Editing a minibinder against an Hpt domain-containing protein

A phenylalanine sits in the middle of a helical face of the target, an Hpt domain-containing protein from Micrococcales. Leucines and an isoleucine extend it into a hydrophobic strip, with acidic residues toward one end and arginines toward the other.

Target sequence: MTAAPVLDTEALRRLGDDLGDAEILGGFLRRFLALLEQRIERLERSLTAHDHESWMDAVLSLKTSSAQAGARALSELAARVEKAAERPPSPSWTAWCTSTGRCEGLRLLRDVAAETARQLRLFLDQLRPAGPAT

Starting minibinder, 68 residues: SFLEELEKEVRSRAKKAGSKKMEERAEKFLALVKAVFGGEDKSESAREIKSVLEDLGSIFVNRILKKN

This is the structural model for those sequences.
């Protein structure tokens, strides 16, 4: 079975056309990249703190922002991590981290986010306008 | 609050552009703004995000919504 693409470049091109300007699309994507590390850090902090509400808020934020930024693999992985972690937390580390898949999910999210960032930077380089004198 | 002010201005300007396409384009812009920047009003980057939204909003309104 094929995995979801890391970056849905066709959706991003359509989004740029819908917005009417590649510069606006680029601005959004650069900000998505800038916030991506902070979103992953929120997951890490909520994991360490055993904070279920913060974990669910953080994974939902990552899912929704990734979906809009064309980060298909990241969005789909975040959705699976969200679903696996819906059960209320247990006080034990093993149940909190391992049985709910939070530790493995976070590791996978970090890996996919890094590849997403790499591909987004390449996409942004190609998106750069020819530089009209404005 | 700044997001709400931006939404109001963008929708108003899209209606004045007089085209359903511009209203659709405005809604796509606003959906993207909410998805990417939503919930960041309390982050360490909140002031930078406000500045970015002001810049992107100005470009969208003045450059995109003025096009035929």
């Amino acid at each position: 079975m094929t995995a979801a693409p890391v970056l849905d470049t066709e959706a991003l091109r359509r989004l740029g056309d819908d917005l009417g300007d590649a510069e606006i699309l680029g601005g959004f994507l650069r900000r998505f990249l800038a916030l991506l590390e902070q979103r992953i850090e929120r997951l890490e902090r909520s994991l360490t703190a055993h904070d279920h509400e913060s974990w669910m808020d953080a994974v939902l934020s990552l899912k929704t922002s990734s979906a809009q930024a064309g980060a298909r693999a990241l969005s789909e992985l975040a959705a699976r991590v969200e679903k696996a972690a819906e059960r209320p937390p247990s006080p034990s580390w093993t149940a909190w981290c391992t049985s709910t898949g939070r530790c493995e999910g976070l590791r996978l999210l970090r890996d996919v986010a890094a590849e997403t960032a790499r591909q987004l930077r390449l996409f942004l380089d190609q998106l750069r306008p020819a530089g009209p004198a404005t | 609050s700044f997001l709400e002010e931006l939404e109001k201005e963008v929708r108003s300007r899209a209606k004045k552009a007089g085209s359903k396409k511009m209203e659709e384009r405005a809604e796509k812009f606003l959906a993207l703004v909410k998805a990417v920047f939503g919930g960041e009003d309390k982050s360490e980057s909140a002031r930078e995000i406000k500045s970015v939204l002001e810049d992107l909003g100005s470009i969208f309104v003045n450059r995109i919504l003025k096009k035929n």

The binder initially laid its second and third helices across this phenylalanine, Phe28, with their connecting loop near the target's Gln38 and Arg39. Each trial altered the working design, meaning the best design so far, and was judged against it. All structures and effects of edits were computed rather than measured.

Trial 1. F60L replaced a ring in the binder's third helix that rested on the target's Ile24. With this edit, the complex was predicted to form less readily. The variant could not be placed reliably on the target, which suggested that the smaller leucine covered this end of the strip inadequately.

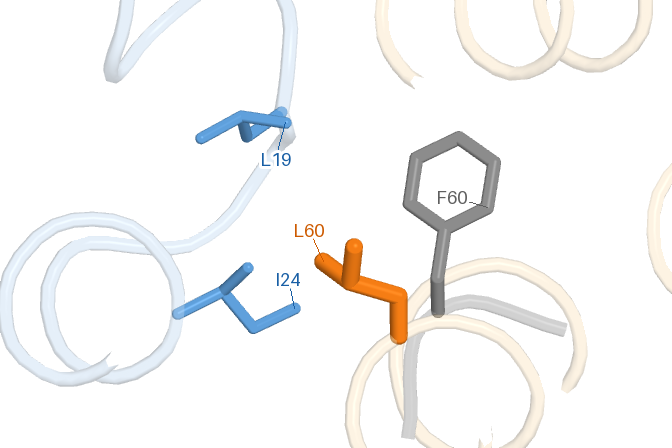
F60L beside target Leu19 and Ile24, with the old side chain gray, the new one orange and target residues blue. Only one of the repeated predictions is pictured each time, with dashes for its possible hydrogen bonds; a bond that most other predictions lack is treated as absent in the text.

Trial 2. F60L+K67Y combined the same replacement over the target's Ile24 with an edit of Lys67, a third-helix residue with no steady target contact. Calculations indicated that the pair disfavored complex formation. Again no dependable arrangement emerged, so a ring near the binder's end apparently could not compensate for losing Phe60.

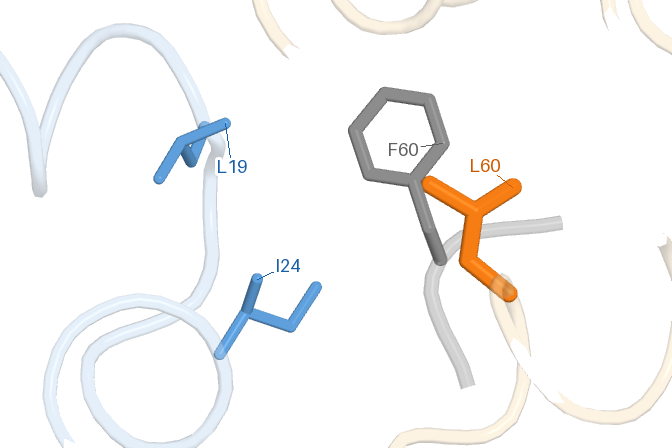
F60L with target Leu19 and Ile24.

Trial 3. F29H changed a second-helix residue that lay against the target's Leu19, Ile24 and Phe28. Of the working design and the variant, the better predicted binder was the working design. The variant's position was uncertain. Histidine's smaller, more polar ring was probably a poor match for such hydrophobic neighbors.

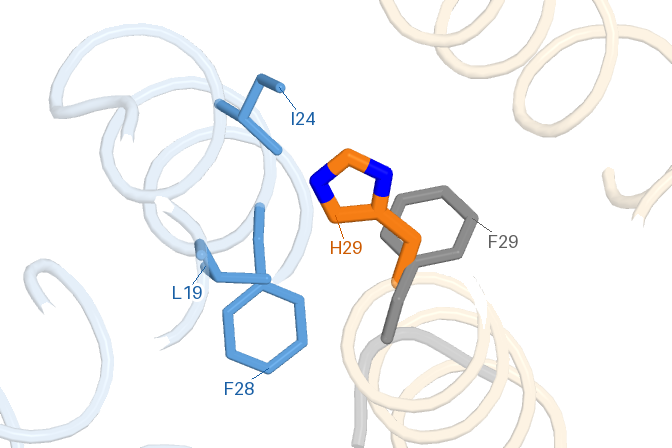
F29H with target Leu19, Ile24 and Phe28.

Trial 4. L56M altered the third-helix leucine covering the target's Gly27 and Phe28. The edit was classed as neutral for predicted affinity and was not kept. Methionine touched the same residues, presumably because a nonpolar chain of similar size could equally fill the space over a glycine.

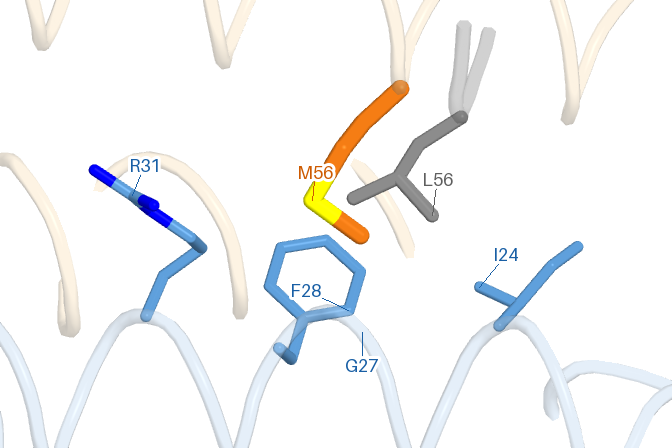
L56M with target Ile24, Gly27, Phe28 and Arg31.

Trial 5. K28D reversed the charge of a second-helix lysine that leaned on the target's Asp18 and formed a salt bridge with it. The edit was expected to lower affinity. No reliable complex was obtained, but the likely costs were repulsion between aspartates and loss of lysine's long packing surface.

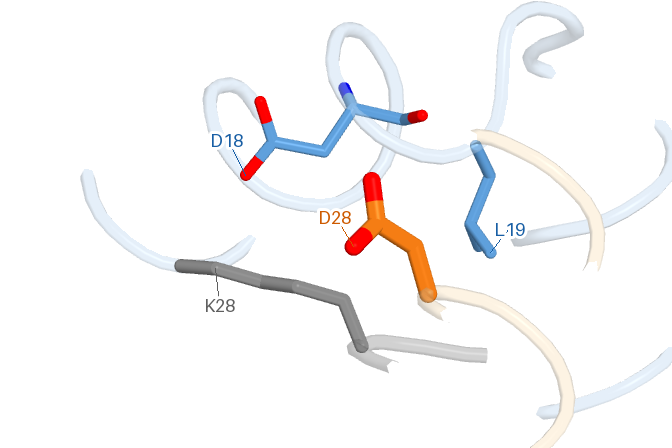
K28D with target Asp18 and Leu19.

Trial 6. F29Y+E48Q added a hydroxyl to the ring contacting the target's Leu19, Ile24 and Phe28, and neutralized a third-helix glutamate that had no steady partner. Together the changes left predicted affinity about the same, and neither was kept. Tyr29 held Leu19 and Ile24 but lost Phe28, while Gln48 remained unengaged. Unlike histidine, tyrosine seemed to preserve enough hydrophobic surface.

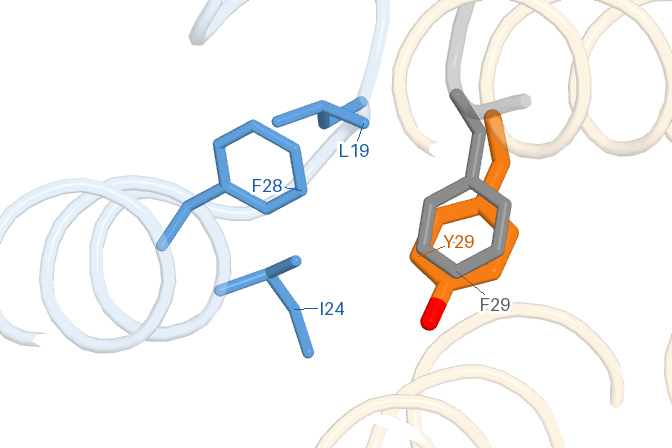
F29Y with target Leu19, Ile24 and Phe28.

Trial 7. E40S shortened and neutralized a loop residue that formed a salt bridge with the target's Arg39. With serine there, the complex was predicted to form about as readily, so the working design stood. Ser40 made a hydrogen bond to the same arginine, which may have offset the lost charge pair.

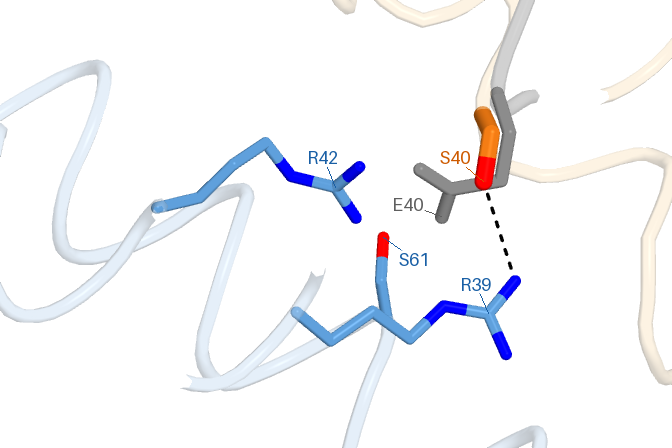
E40S with target Arg39, Arg42 and Ser61, the old binder overlaid on the new pose.

Trial 8. R63Q removed the third-helix charge that paired with the target's Asp21. Calculations indicated that the edit was neutral toward complex formation, and it was set aside. Gln63 found no lasting contact, implying that this salt bridge at the rim contributed little, as is common where water competes for charged groups.

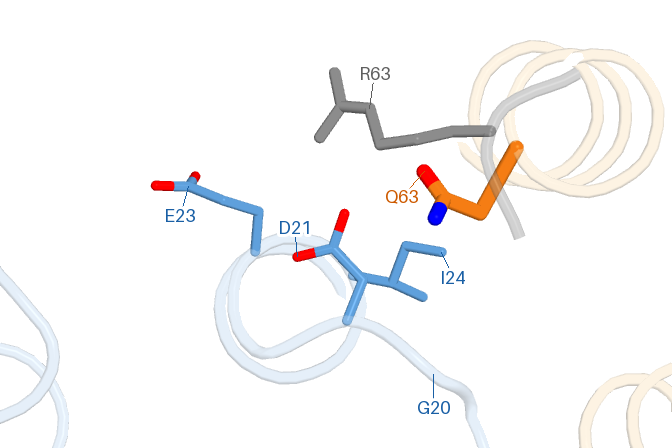
R63Q with target Gly20, Asp21, Glu23 and Ile24.

Trial 9. R63K exchanged that same partner of the target's Asp21 for another basic residue. Neither the working design nor the variant was predicted to be the better binder, and arginine stayed. Lys63 lay against Asp21 and formed salt bridges with it and the target's Glu23. Added charge pairing here seemed to matter as little as its removal.

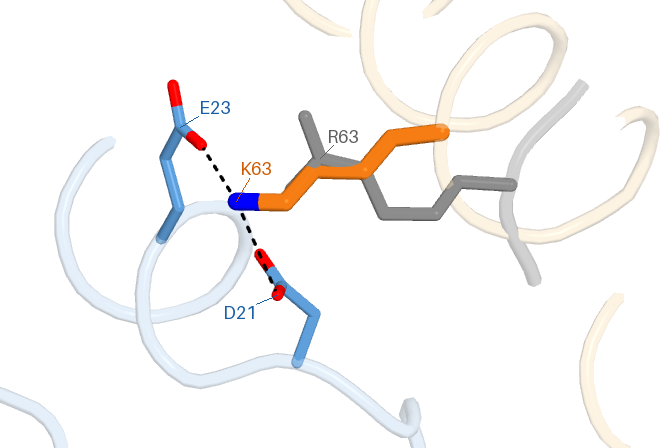
R63K with target Asp21 and Glu23.

Trial 10. E40L put a hydrophobic side chain in place of the loop glutamate paired with the target's Arg39. The prediction classed it as affinity-neutral, and it was not adopted. Leu40 settled against the target's Leu35, Arg39 and Arg42. Arginine has a hydrocarbon stem as well as a charged tip, which may explain why acidic, polar and nonpolar partners fared alike.

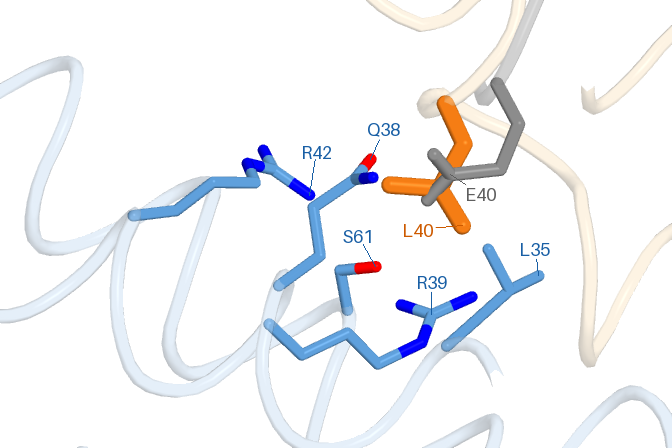
E40L with target Leu35, Gln38, Arg39, Arg42 and Ser61.

Trial 11. F29Y+S45A changed the ring over the target's Leu19, Ile24 and Phe28, along with a loop serine hydrogen-bonded to the target's Gln38. The pair was expected to leave affinity intact and was not carried forward. Tyr29 retained the ring's contacts this time, whereas Ala45 only grazed Gln38. The serine's hydrogen bond appeared dispensable, at least in this combination.

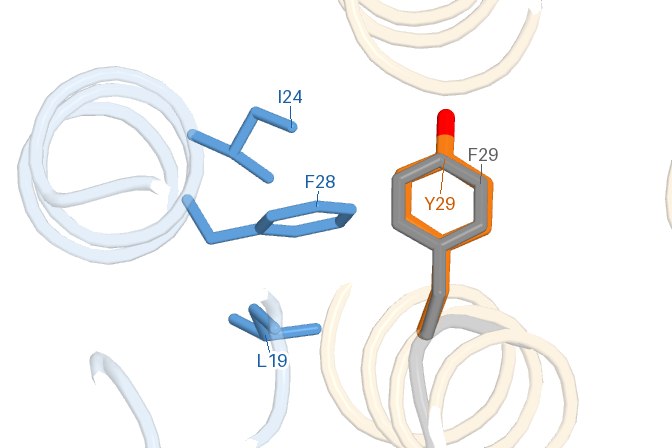
F29Y with target Leu19, Ile24 and Phe28.

Trial 12. F37V shrank the residue ending the second helix, which touched the target's Phe28, Arg31 and Leu35. The change did not appreciably alter computed affinity, so Phe37 remained. Val37 merely brushed the target's Leu35 and Arg39. However, the backbone of the binder's Gly38 gained hydrogen bonds to the target's Arg39 and Ser61, and its Glu40 met the target's Arg42. These loop contacts may have compensated for the missing ring.

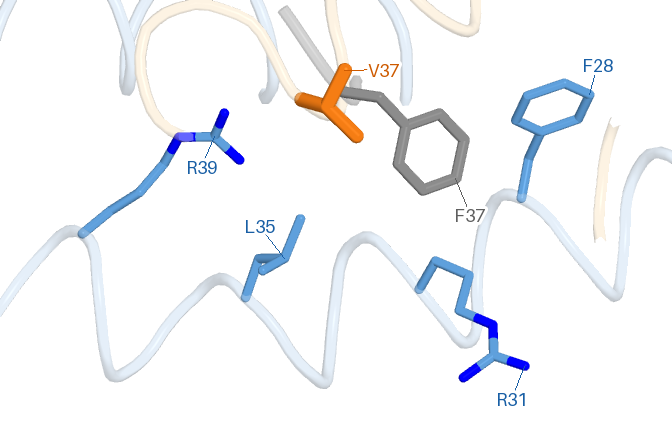
F37V with target Phe28, Arg31, Leu35 and Arg39.

Trial 13. A35P replaced a second-helix alanine that sat against the target's Gln68. With proline there, the complex was predicted to form less readily, and the edit was dropped. The variant had no well-defined placement. Proline lacks the backbone amide hydrogen used in helical bonding, so it probably distorted a turn facing the target.

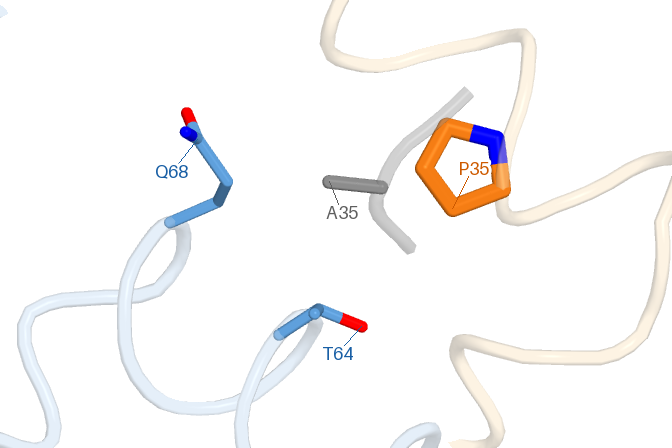
A35P with target Thr64 and Gln68, the variant overlaid on the earlier design's pose.

Trial 14. I49M substituted an unbranched side chain for the third-helix isoleucine touching the target's Leu35. Calculations indicated no clear effect on complex formation, leaving the starting sequence as the working design. Met49 also reached Leu35, suggesting that this contact did not depend on a precise shape.

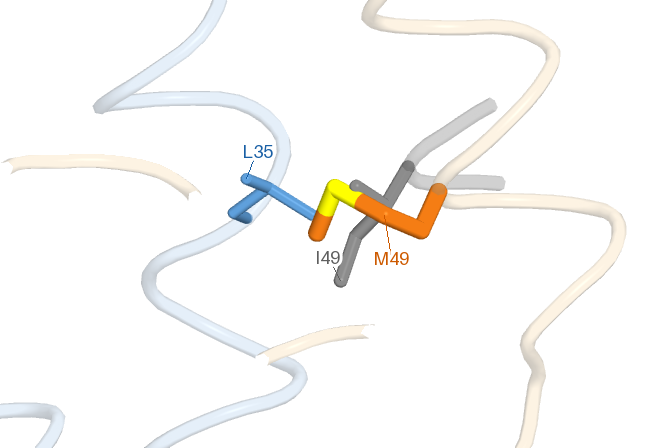
I49M with target Leu35, the old binder overlaid on the new pose.

Trial 15. K28Y+F60H changed both the lysine paired with the target's Asp18 and the ring on the target's Ile24. Of the two designs, the working design was predicted to bind better and was retained. The variant's contacts could not be established. Lost charge and added ring polarity were both plausible causes, consistent with earlier trials, but their effects could not be separated.

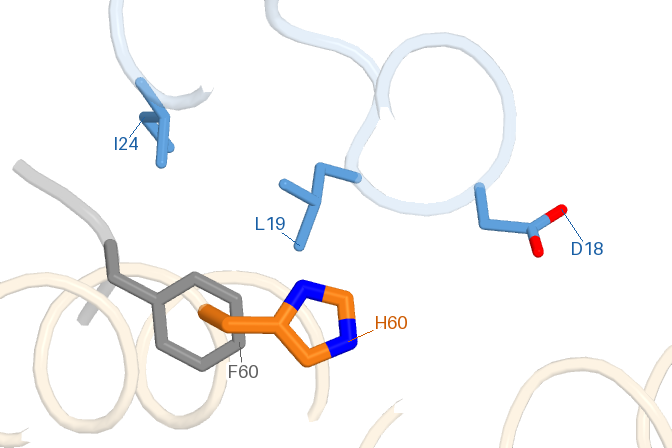
F60H with target Asp18, Leu19 and Ile24.

Trial 16. G38R+E44D altered two loop residues, neither of which had steadily touched the target. The pair was classed as affinity-enhancing in the prediction and entered the working design. Arg38 lay against the target's Leu60 and made a backbone hydrogen bond to Ser61, while Asp44 formed a salt bridge with the target's Arg45. The binder's Ala35 gained packing and a backbone hydrogen bond with the target's Thr64, and its Gly39 backbone bonded to the target's Arg42, although Phe37 lost the target's Phe28. A more broadly engaged loop probably explained the gain, but neither edit could be credited alone.

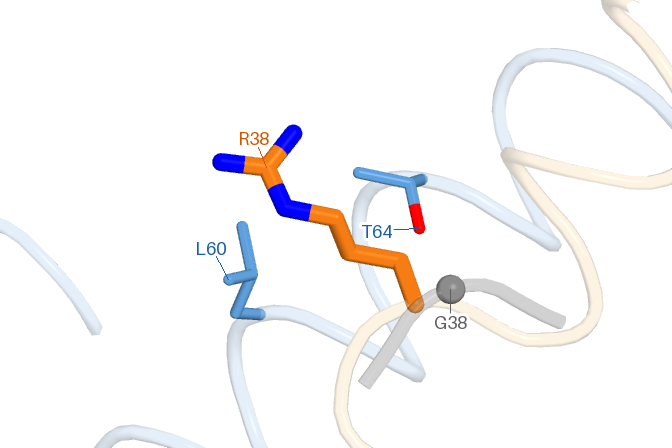
G38R with target Leu60 and Thr64, the old binder overlaid on the new pose.

Trial 17. V36L enlarged a second-helix residue that touched the target's Phe28 and bonded through its backbone to Arg39. The edit was expected to raise affinity and was carried forward. Leu36 kept those interactions and also reached the target's Arg31 and Phe32. Elsewhere, the binder's Ala35 and Glu40 lost hydrogen bonds to the target's Thr64 and Ser61, respectively, and its Lys42 lost a salt bridge to the target's Glu53. Fuller central packing, perhaps aided by leucine's greater preference for helices, apparently outweighed these losses.

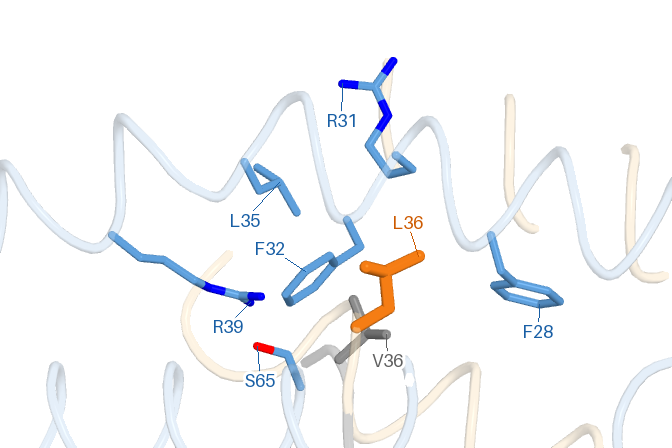
V36L with target Phe28, Arg31, Phe32, Leu35, Arg39 and Ser65.

Trial 18. I49N placed a polar amide at the third-helix position resting on the target's Leu35. The change increased predicted affinity and joined the working design. Asn49 made a hydrogen bond to the target's Arg31. The binder's Phe37 now pressed against Arg31 and Leu35, and its Lys28 against the target's Leu15. Since methionine had been neutral in an earlier background, the benefit plausibly came from giving Arg31 a polar partner while Phe37 covered Leu35.

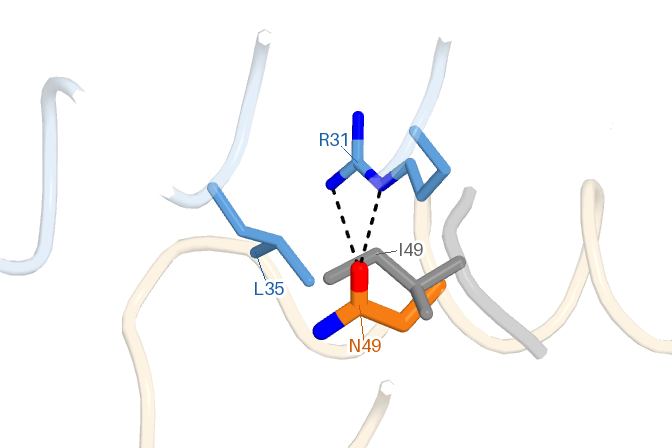
I49N with target Arg31 and Leu35.

Trial 19. I64V trimmed a carbon from a third-helix residue that by then contacted only the target's Asp21. With valine there, the complex was predicted to form more readily, and the edit was kept. Val64 still touched Asp21, while the binder's Arg25 lost contact with the target's Leu19. These contacts did not explain the improvement.

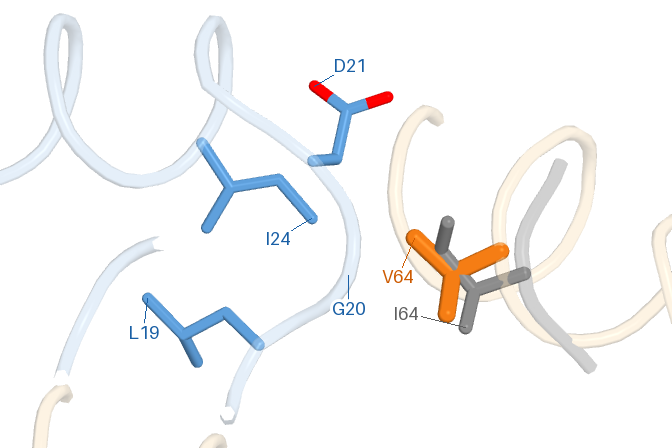
I64V with target Leu19, Gly20, Asp21 and Ile24.

The best design overall carried V36L+G38R+E44D+I49N+I64V. It was predicted to be a far better binder than the starting design, and its interface was modelled with confidence.

Final sequence: SFLEELEKEVRSRAKKAGSKKMEERAEKFLALVKALFRGEDKSDSARENKSVLEDLGSIFVNRVLKKN

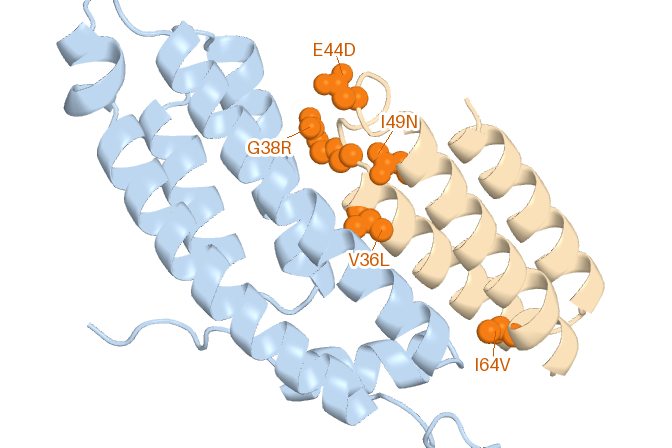
The final complex, with the target pale blue, the binder pale orange and side chains differing from the start as orange spheres.

The predictions favored a binder that covered the target's hydrophobic strip with substantial nonpolar side chains. The binder's Leu32 and Leu36 lay on the target's Phe28, with leucine preferred to valine at position 36. Over the target's Ile24, binder position 29 accepted phenylalanine or tyrosine, and position 60 did best with phenylalanine. Lysine was favored at binder position 28, although it finished against the target's Leu15 rather than Asp18, so its length may have mattered alongside its charge.

Around this core, the predictions favored asparagine at binder position 49, facing the target's Arg31, and valine at position 64. They also favored a loop carrying Arg38 with Asp44. In the final model, Arg38 engaged the target's Arg39, Asp57, Leu60 and Ser61, whereas Asp44 no longer held a steady contact. Binder positions 37, 40, 45, 48, 56 and 63 tolerated the replacements tried in the starting design. The changes to avoid, by prediction, were aspartate at binder position 28, histidine at 29, proline at 35 and loss of the phenyl ring at 60.